Student: Which surface does this 63-residue minibinder cover on the heme-degrading monooxygenase HmoA from Panacagrimonas perspica?

The target sequence is: MGAEAEKGYDKDLEIKRLAEALNNEDYFEFEKDGRIYVLSDAKDYNTYLKTQEVVLSTKKIGGGPDGKTIIYGLTKNEAKMLEKDPKAQGAAQKMFEGKLRGMDKDFFGVVLDSDTYFVFSSWKDVEAFKASGTATGFRDASPDGRGVVYVGAASKPASLSERFTKAQAK

The binder starts as: MRKYLTIDELEKFLEELAKNKGKPIYVINLKKGIVQFYAPDYKLVRSYYDKKIGKYIYVIEEV

Structure prediction before any mutation:
């Protein structure tokens, strides 16, 4: 209520600005050709699906699980930040390493594991999945022939499944 | 002792170096043709676009 309301502050807009600054609204993790990819931006994920390239990145060469290279996608703003401060980290790396949680509200996550897309609306469920290696939910199929699990859903979740379809659209 | 490498060749070289040293090596792609990397034995001297092959070349040198 205080000074923020008095000066015409929009709490929802400020929450949106903070989420944009943290870049923790989305999380995509998948393996391709022996390399692990972690992206925190849906547009960059979609671009990867079209071009098979991640243009702006921090690559951890040889230091991932089983010695694999990890490719962390960067947004333009994150690349500018790293240009000024090379010790900084983008959101994808911070989330993968457990230094940044996914957003509490409106979070969207996709983890590809064993030819199945696990689709999340909660960062807590991503953490549980990564700890246990399993998740349950409503099972579906992707147009590319892979399975889909909407984690925690008893029936096909309209909003979450629509977000997944948009993220996968070429 | 300078090596002249495309981005793919640089990454393959750094993968082997990371294995030999037992430590990860970080490569940061900030825009086309600009790479920063942190390796114990090598530094990036310069990079340039080679019109003949249509790719950026990264020049590295042992320190």
């Amino acid at each position: 209520m205080g000074a923020e309301a008095e000066k015409g502050y929009d709490k929802d807009l400020e929450i949106k600005r903070l989420a944009e600054a943290l870049n923790n609204e989305d999380y995509f993790e998948f393996e391709k050709d022996g390399r692990i990819y972690v992206l925190s931006d849906a547009k960059d994920y979609n671009t990867y699906l079209k071009t098979q390239e991640v243009v702006l990145s921090t690559k951890k060469i040889g230091g991932g699980p089983d010695g694999k290279t990890i490719i962390y996608g960067l947004t333009k703003n994150e690349a500018k930040m790293l240009e000024k401060d090379p010790k900084a980290q983008g959101a994808a790396q911070k989330m993968f390493e457990g230094k940044l949680r996914g957003m509490d509200k409106d979070f969207f996550g996709v983890v590809l594991d064993s030819d199945t897309y696990f689709v999340f609306s909660s960062w807590k469920d991503v953490e549980a999945f990564k700890a246990s290696g399993t998740a349950t939910g409503f099972r579906d199929a992707s147009p590319d022939g892979r399975g889909v699990v909407y984690v925690g859903a008893a029936s096909k979740p309209a909003s979450l499944s629509e977000r997944f379809t948009k993220a996968q659209a070429k | 002792m300078r090596k002249y490498l495309t981005i793919d060749e640089l990454e393959k070289f750094l993968e082997e170096l990371a294995k030999n040293k037992g430590k990860p090596i970080y490569v940061i792609n900030l825009k086309k043709g600009i790479v920063q990397f942190y390796a114990p034995d090598y530094k990036l001297v310069r990079s340039y676009y080679d019109k003949k092959i249509g790719k950026y070349i990264y020049v590295i040198e042992e320190v």

Tutor: It covers the target's strand from S57 to I61, nearby R35, and a helical patch at A79, L82 and E83. Binder I25, V27 and N29, in strand 2, pair with the target strand through backbone hydrogen bonds, while binder helix 1 supplies salt bridges and hydrophobic contacts. All structures and outcomes here are computed rather than measured, with each replacement judged by how a model rates the predicted interface. Each step starts from the incumbent, the best design so far.

Student: What happens with E11F in the binder's helix 1 and Q36F in strand 3?

Tutor: The pair ranks far worse than the start. E11 forms salt bridges with target R35 and K59, whereas Q36 only grazes the target. With both phenylalanines, the binder cannot be placed reliably. Lost charge pairing may contribute, but the two effects are not separated.

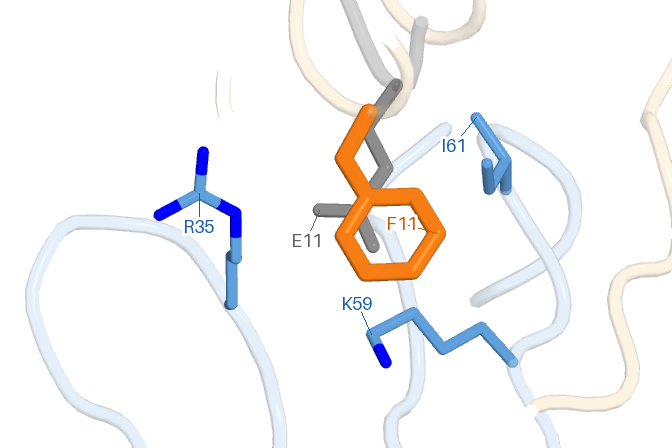
E11F beside target R35, K59 and I61, with the old side chain gray, the new one orange and target residues blue. The close-ups each come from a single predicted structure, whose polar contacts are dashed; the description keeps to bonds found in a majority of the models.

Student: What about N29I and K31V, both in strand 2?

Tutor: That design scores below the start. I29 keeps the backbone bond to target S57 but loses asparagine's additional hydrogen bond there. V31 gives up a salt bridge with target E83 and merely brushes L56. Polar contacts seem to be traded for little packing.

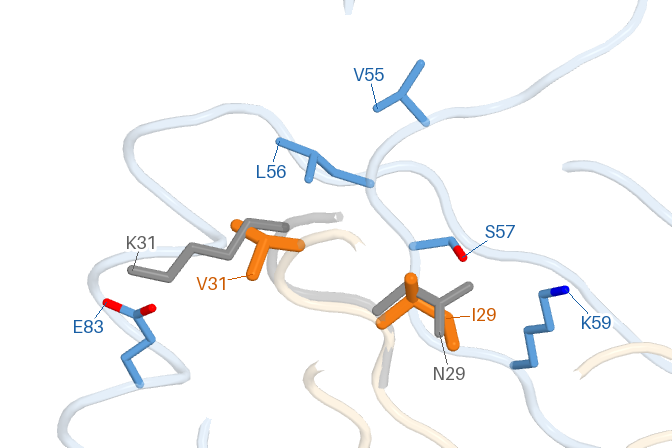
N29I and K31V with target V55, L56, S57, K59 and E83.

Student: And N29Q alone?

Tutor: It ranks better and becomes the incumbent. Glutamine, one methylene longer, keeps the backbone pairing with target S57, rests against V55 and hydrogen-bonds to K59, so the added reach probably helps. Elsewhere, binder D8 gains a salt bridge with target R35, and binder E15 gains contact with target T69.

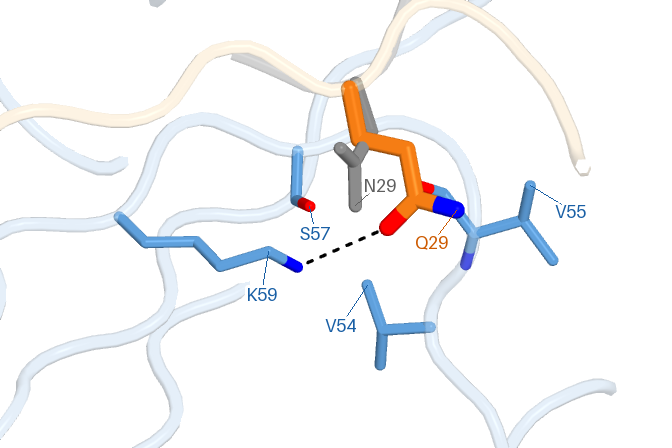
N29Q with target V54, V55, S57 and K59.

Student: With Q29 in place, what does I25V do in strand 2?

Tutor: It is predicted to bind more weakly, so I25 stays. Valine still bonds to the backbone of target I61 and packs against it, but helix 1 loses some contacts with target R35 and T69. The smaller side chain may shift how the binder sits.

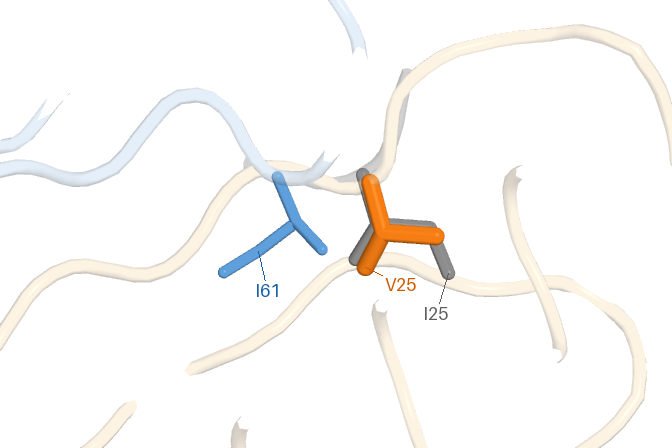
I25V beside target I61.

Student: How do E15D in helix 1 and V27D in strand 2 fare?

Tutor: They score far below the incumbent, with no dependable bound arrangement. E15 reaches target R35, I61 and T69, and V27 lies against target K59 and I61. Aspartate shortens the first and puts charge into the second's nonpolar contact; either could be responsible.

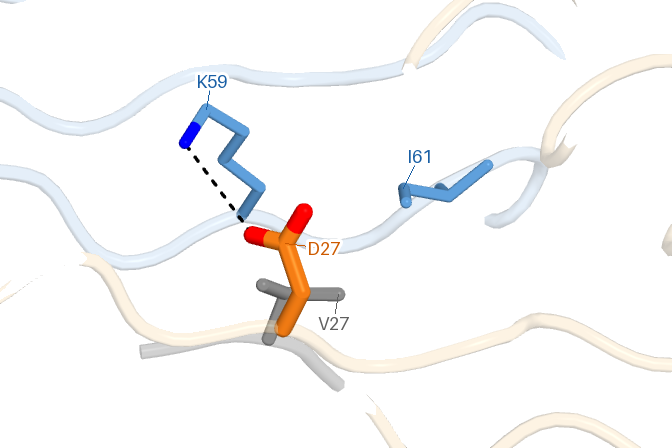
V27D beside target K59 and I61.

Student: What comes of I25Y with Q29W?

Tutor: This step ranks far worse. Both backbone bonds survive, but Y25 loses the packing on target I61. W29 leans on target K59 without glutamine's hydrogen bond or its contact with V55. New contacts around the target's helical patch evidently do not compensate.

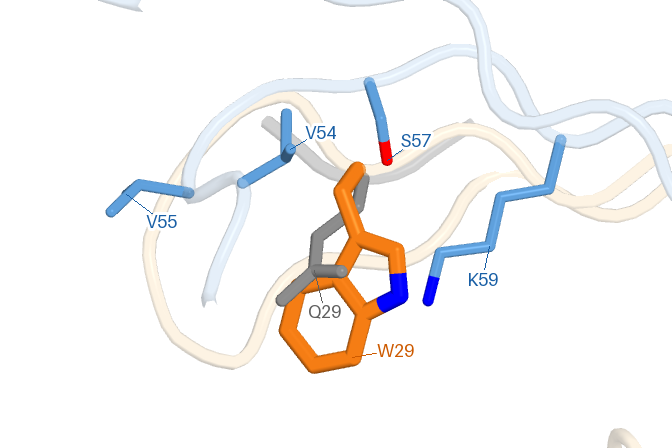
Q29W with target V54, V55, S57 and K59.

Student: And Q29E?

Tutor: Predicted binding is much weaker. Glutamate forms a salt bridge with target K59 but no longer packs on V55, and binder I25 and I28 lose their packing on target I61 and T58. The neutral amide apparently seats the strand better than a complementary charge does.

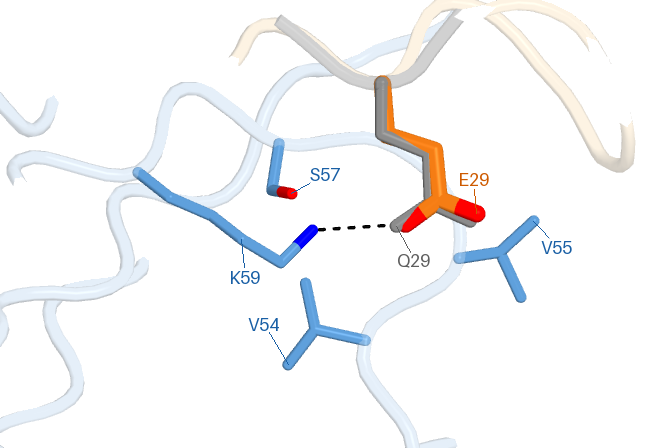
Q29E with target V54, V55, S57 and K59.

Student: What does I25W give?

Tutor: A design far below the incumbent. Tryptophan only skims target K60 and I61, losing isoleucine's packing and backbone bond. Its bulk probably pries this end of the paired strands apart.

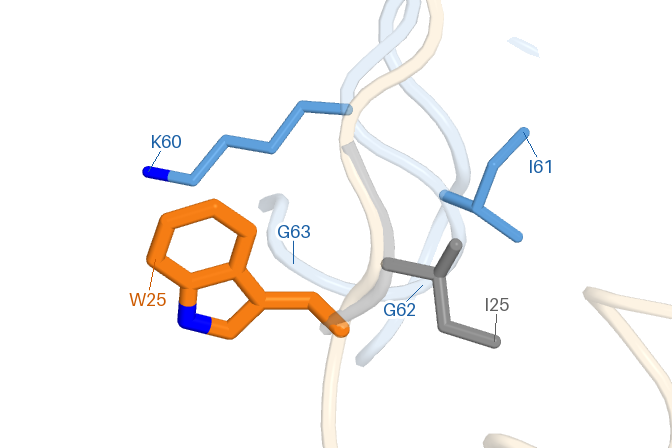
I25W with target K60, I61, G62 and G63.

Student: How about I7F in helix 1 with L30E in strand 2?

Tutor: They rank far worse, and the model finds no convincing placement. I7 hardly meets target K59, while L30 rests on target A79 and E83. A glutamate there could be repelled by that acidic neighbor, though I7F may share the blame.

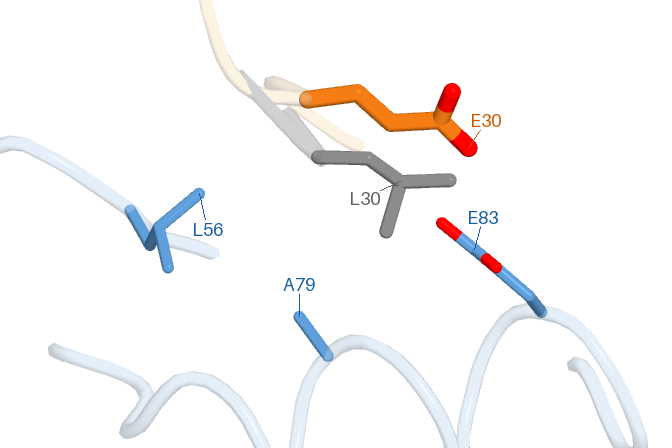
L30E with target L56, A79 and E83.

Student: And K12D in helix 1 with L30N?

Tutor: That pair is predicted to bind much more weakly. D12 loses lysine's marginal contact with target R35. N30 leaves target A79 and E83 and just brushes V55 and L56. Losing leucine's packing is a plausible cause, but it is not isolated.

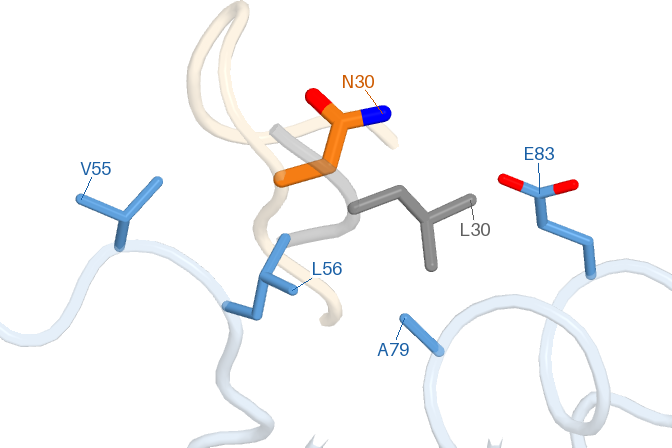
L30N with target V55, L56, A79 and E83.

Student: What about I28F in strand 2 and K32N in the following loop?

Tutor: They rank about level with the incumbent and are not kept. F28 still touches target T58 and L82 but loses P86. N32 stays against target V55 without the salt bridge to E53. Gains elsewhere, including a bridge from binder K31 to target E83, may offset those losses.

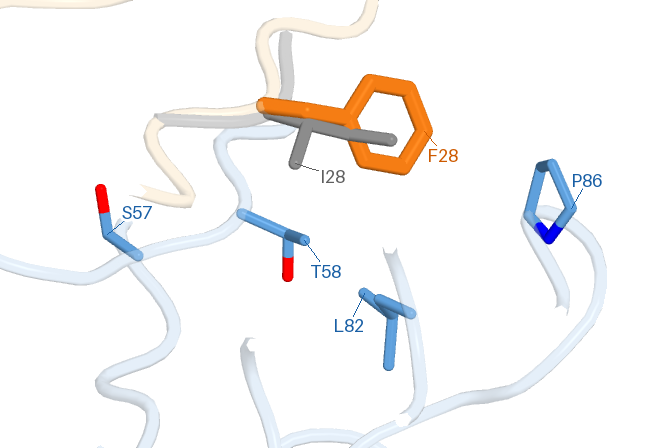
I28F with target S57, T58, L82 and P86.

Student: How does Q29F do?

Tutor: It scores far below the incumbent. The ring packs on target K59 and the backbone bond to S57 holds, but glutamine's side-chain hydrogen bond and its contact with target V55 disappear. Aromatic packing seems a poor substitute here.

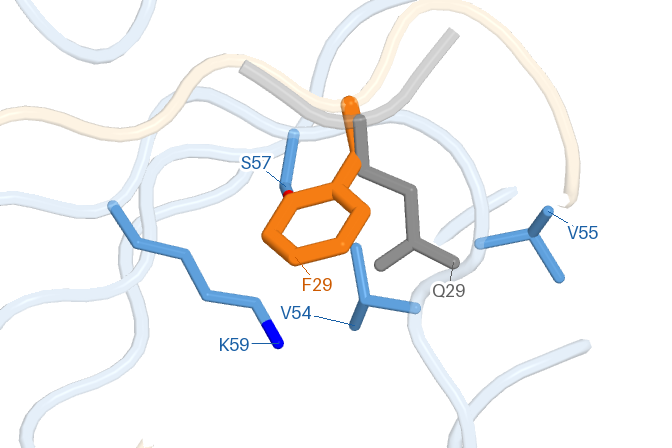
Q29F with target V54, V55, S57 and K59.

Student: And V27D together with Q29W?

Tutor: The combination ranks far worse, leaving no trustworthy complex to inspect. It alters both residues that grip target K59 from the binder's strand. Each replacement also appears in an earlier losing pair, but neither is tested alone.

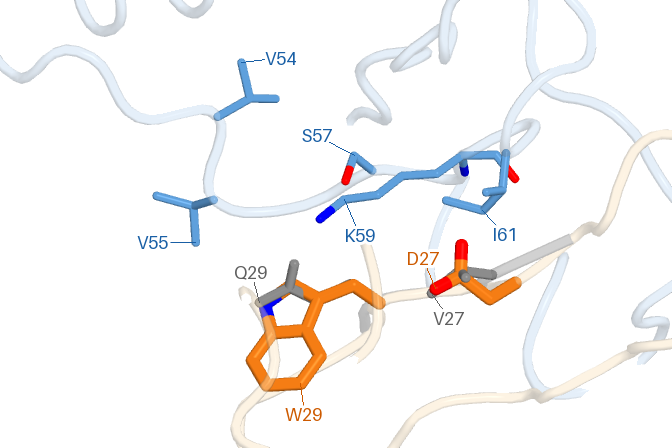
Q29W and V27D with target V54, V55, S57, K59 and I61.

Student: What follows from V27L with L30Y?

Tutor: This design is predicted to bind more tightly and becomes the incumbent. L27 preserves valine's backbone bond and its packing on target K59 and I61. Y30 leaves target A79, keeps E83, and both packs on L82 and hydrogen-bonds to its backbone. Tyrosine's ring and hydroxyl may suit that patch, although the credit belongs to the pair. Some contacts lapse, including binder I25's packing on target I61.

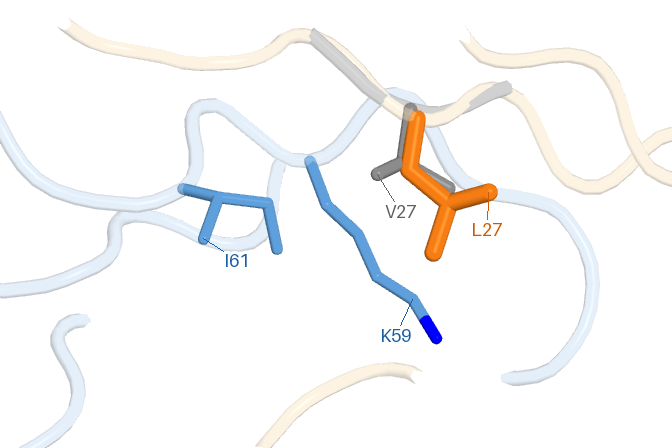
V27L beside target K59 and I61.

Student: From there, what do E15N and L27Y do?

Tutor: They score far below the incumbent, and the binder's position becomes uncertain. Asparagine cannot reproduce E15's salt bridge with target R35, and tyrosine may be too large where L27 meets target K59 and I61.

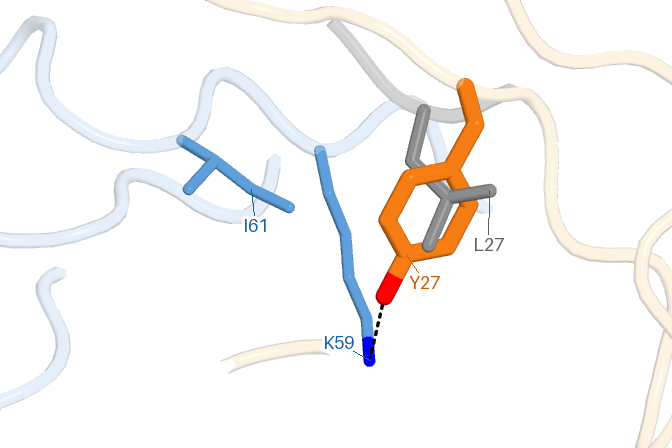
L27Y beside target K59 and I61.

Student: How does Q29E fare in this incumbent?

Tutor: It again ranks far worse. The salt bridge to target K59 forms and the packing on V55 goes, as before, and binder E15 now loses its bridge to target R35. Glutamine is preferred in both backgrounds.

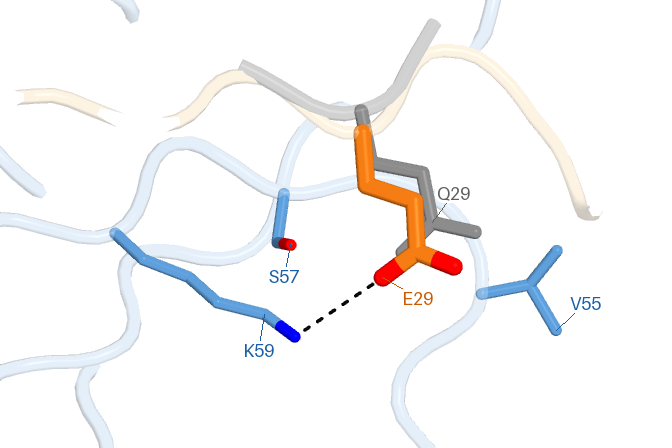
Q29E with target V55, S57 and K59.

Student: What about E11V in helix 1 and K32R in the loop?

Tutor: They score above the incumbent, and both are carried forward. V11 gives up the salt bridge with target K59 but still packs against it. R32 keeps lysine's contact with target V55 and adds a bridge to E53. Arginine's reach may help, though this step cannot divide the credit.

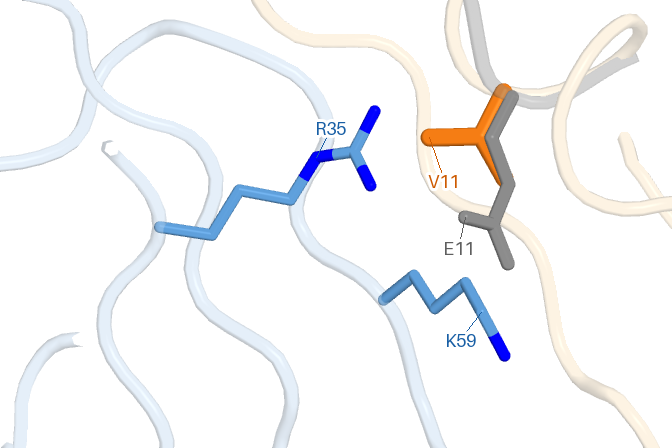
E11V beside target R35 and K59.

Student: And D8E in helix 1 with K31G in strand 2?

Tutor: The ranking is essentially unchanged, so the incumbent stays. E8 bridges to target R35 where D8 has no stable contact, and G31, like the lysine, only grazes target V55 and L56. The contacts do not explain why the added bridge brings no net gain.

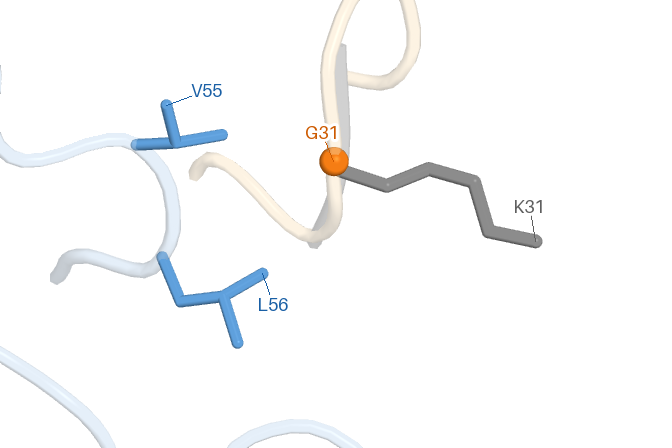
K31G beside target V55 and L56.

Student: Which design is best overall?

Tutor: The one carrying E11V, V27L, N29Q, L30Y and K32R. It ranks far better than the start, and its interface is predicted with confidence.

Its sequence is: MRKYLTIDELVKFLEELAKNKGKPIYLIQYKRGIVQFYAPDYKLVRSYYDKKIGKYIYVIEEV

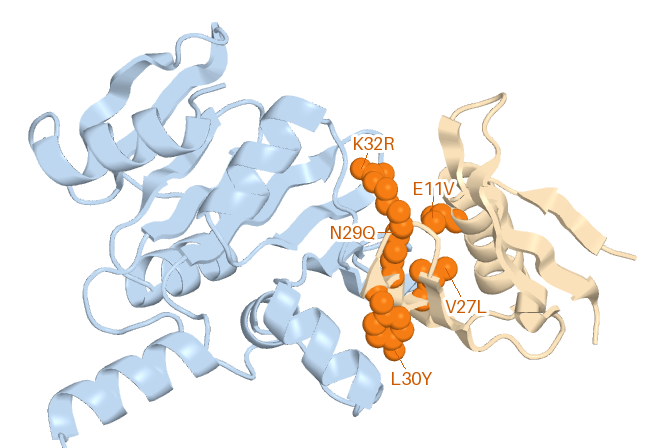
The whole final complex, with the target pale blue, the binder pale orange and side chains that differ from the start as orange spheres.

Student: So what does this target want from a binder?

Tutor: The predictions favor a strand whose positions 25, 27 and 29 pair with the backbone of target I61, K59 and S57. They prefer isoleucine at 25, a medium aliphatic residue such as leucine at 27, and glutamine at 29, which reaches both target V55 and K59.

Around that strand, the favored design covers target L82 with binder I28 and Y30, and target I61 with binder L14. It pairs binder E15 with target R35 and binder R32 with target E53. Binder positions 11 and 31 appear able to do without charge.

Avoid valine or tryptophan at 25, and glutamate or aromatic rings at 29. On the weaker evidence of paired replacements, also avoid aspartate or tyrosine at 27, glutamate or asparagine at 30, and shorter side chains at 15. In these predictions, a new salt bridge does not make up for disturbed packing along the strand.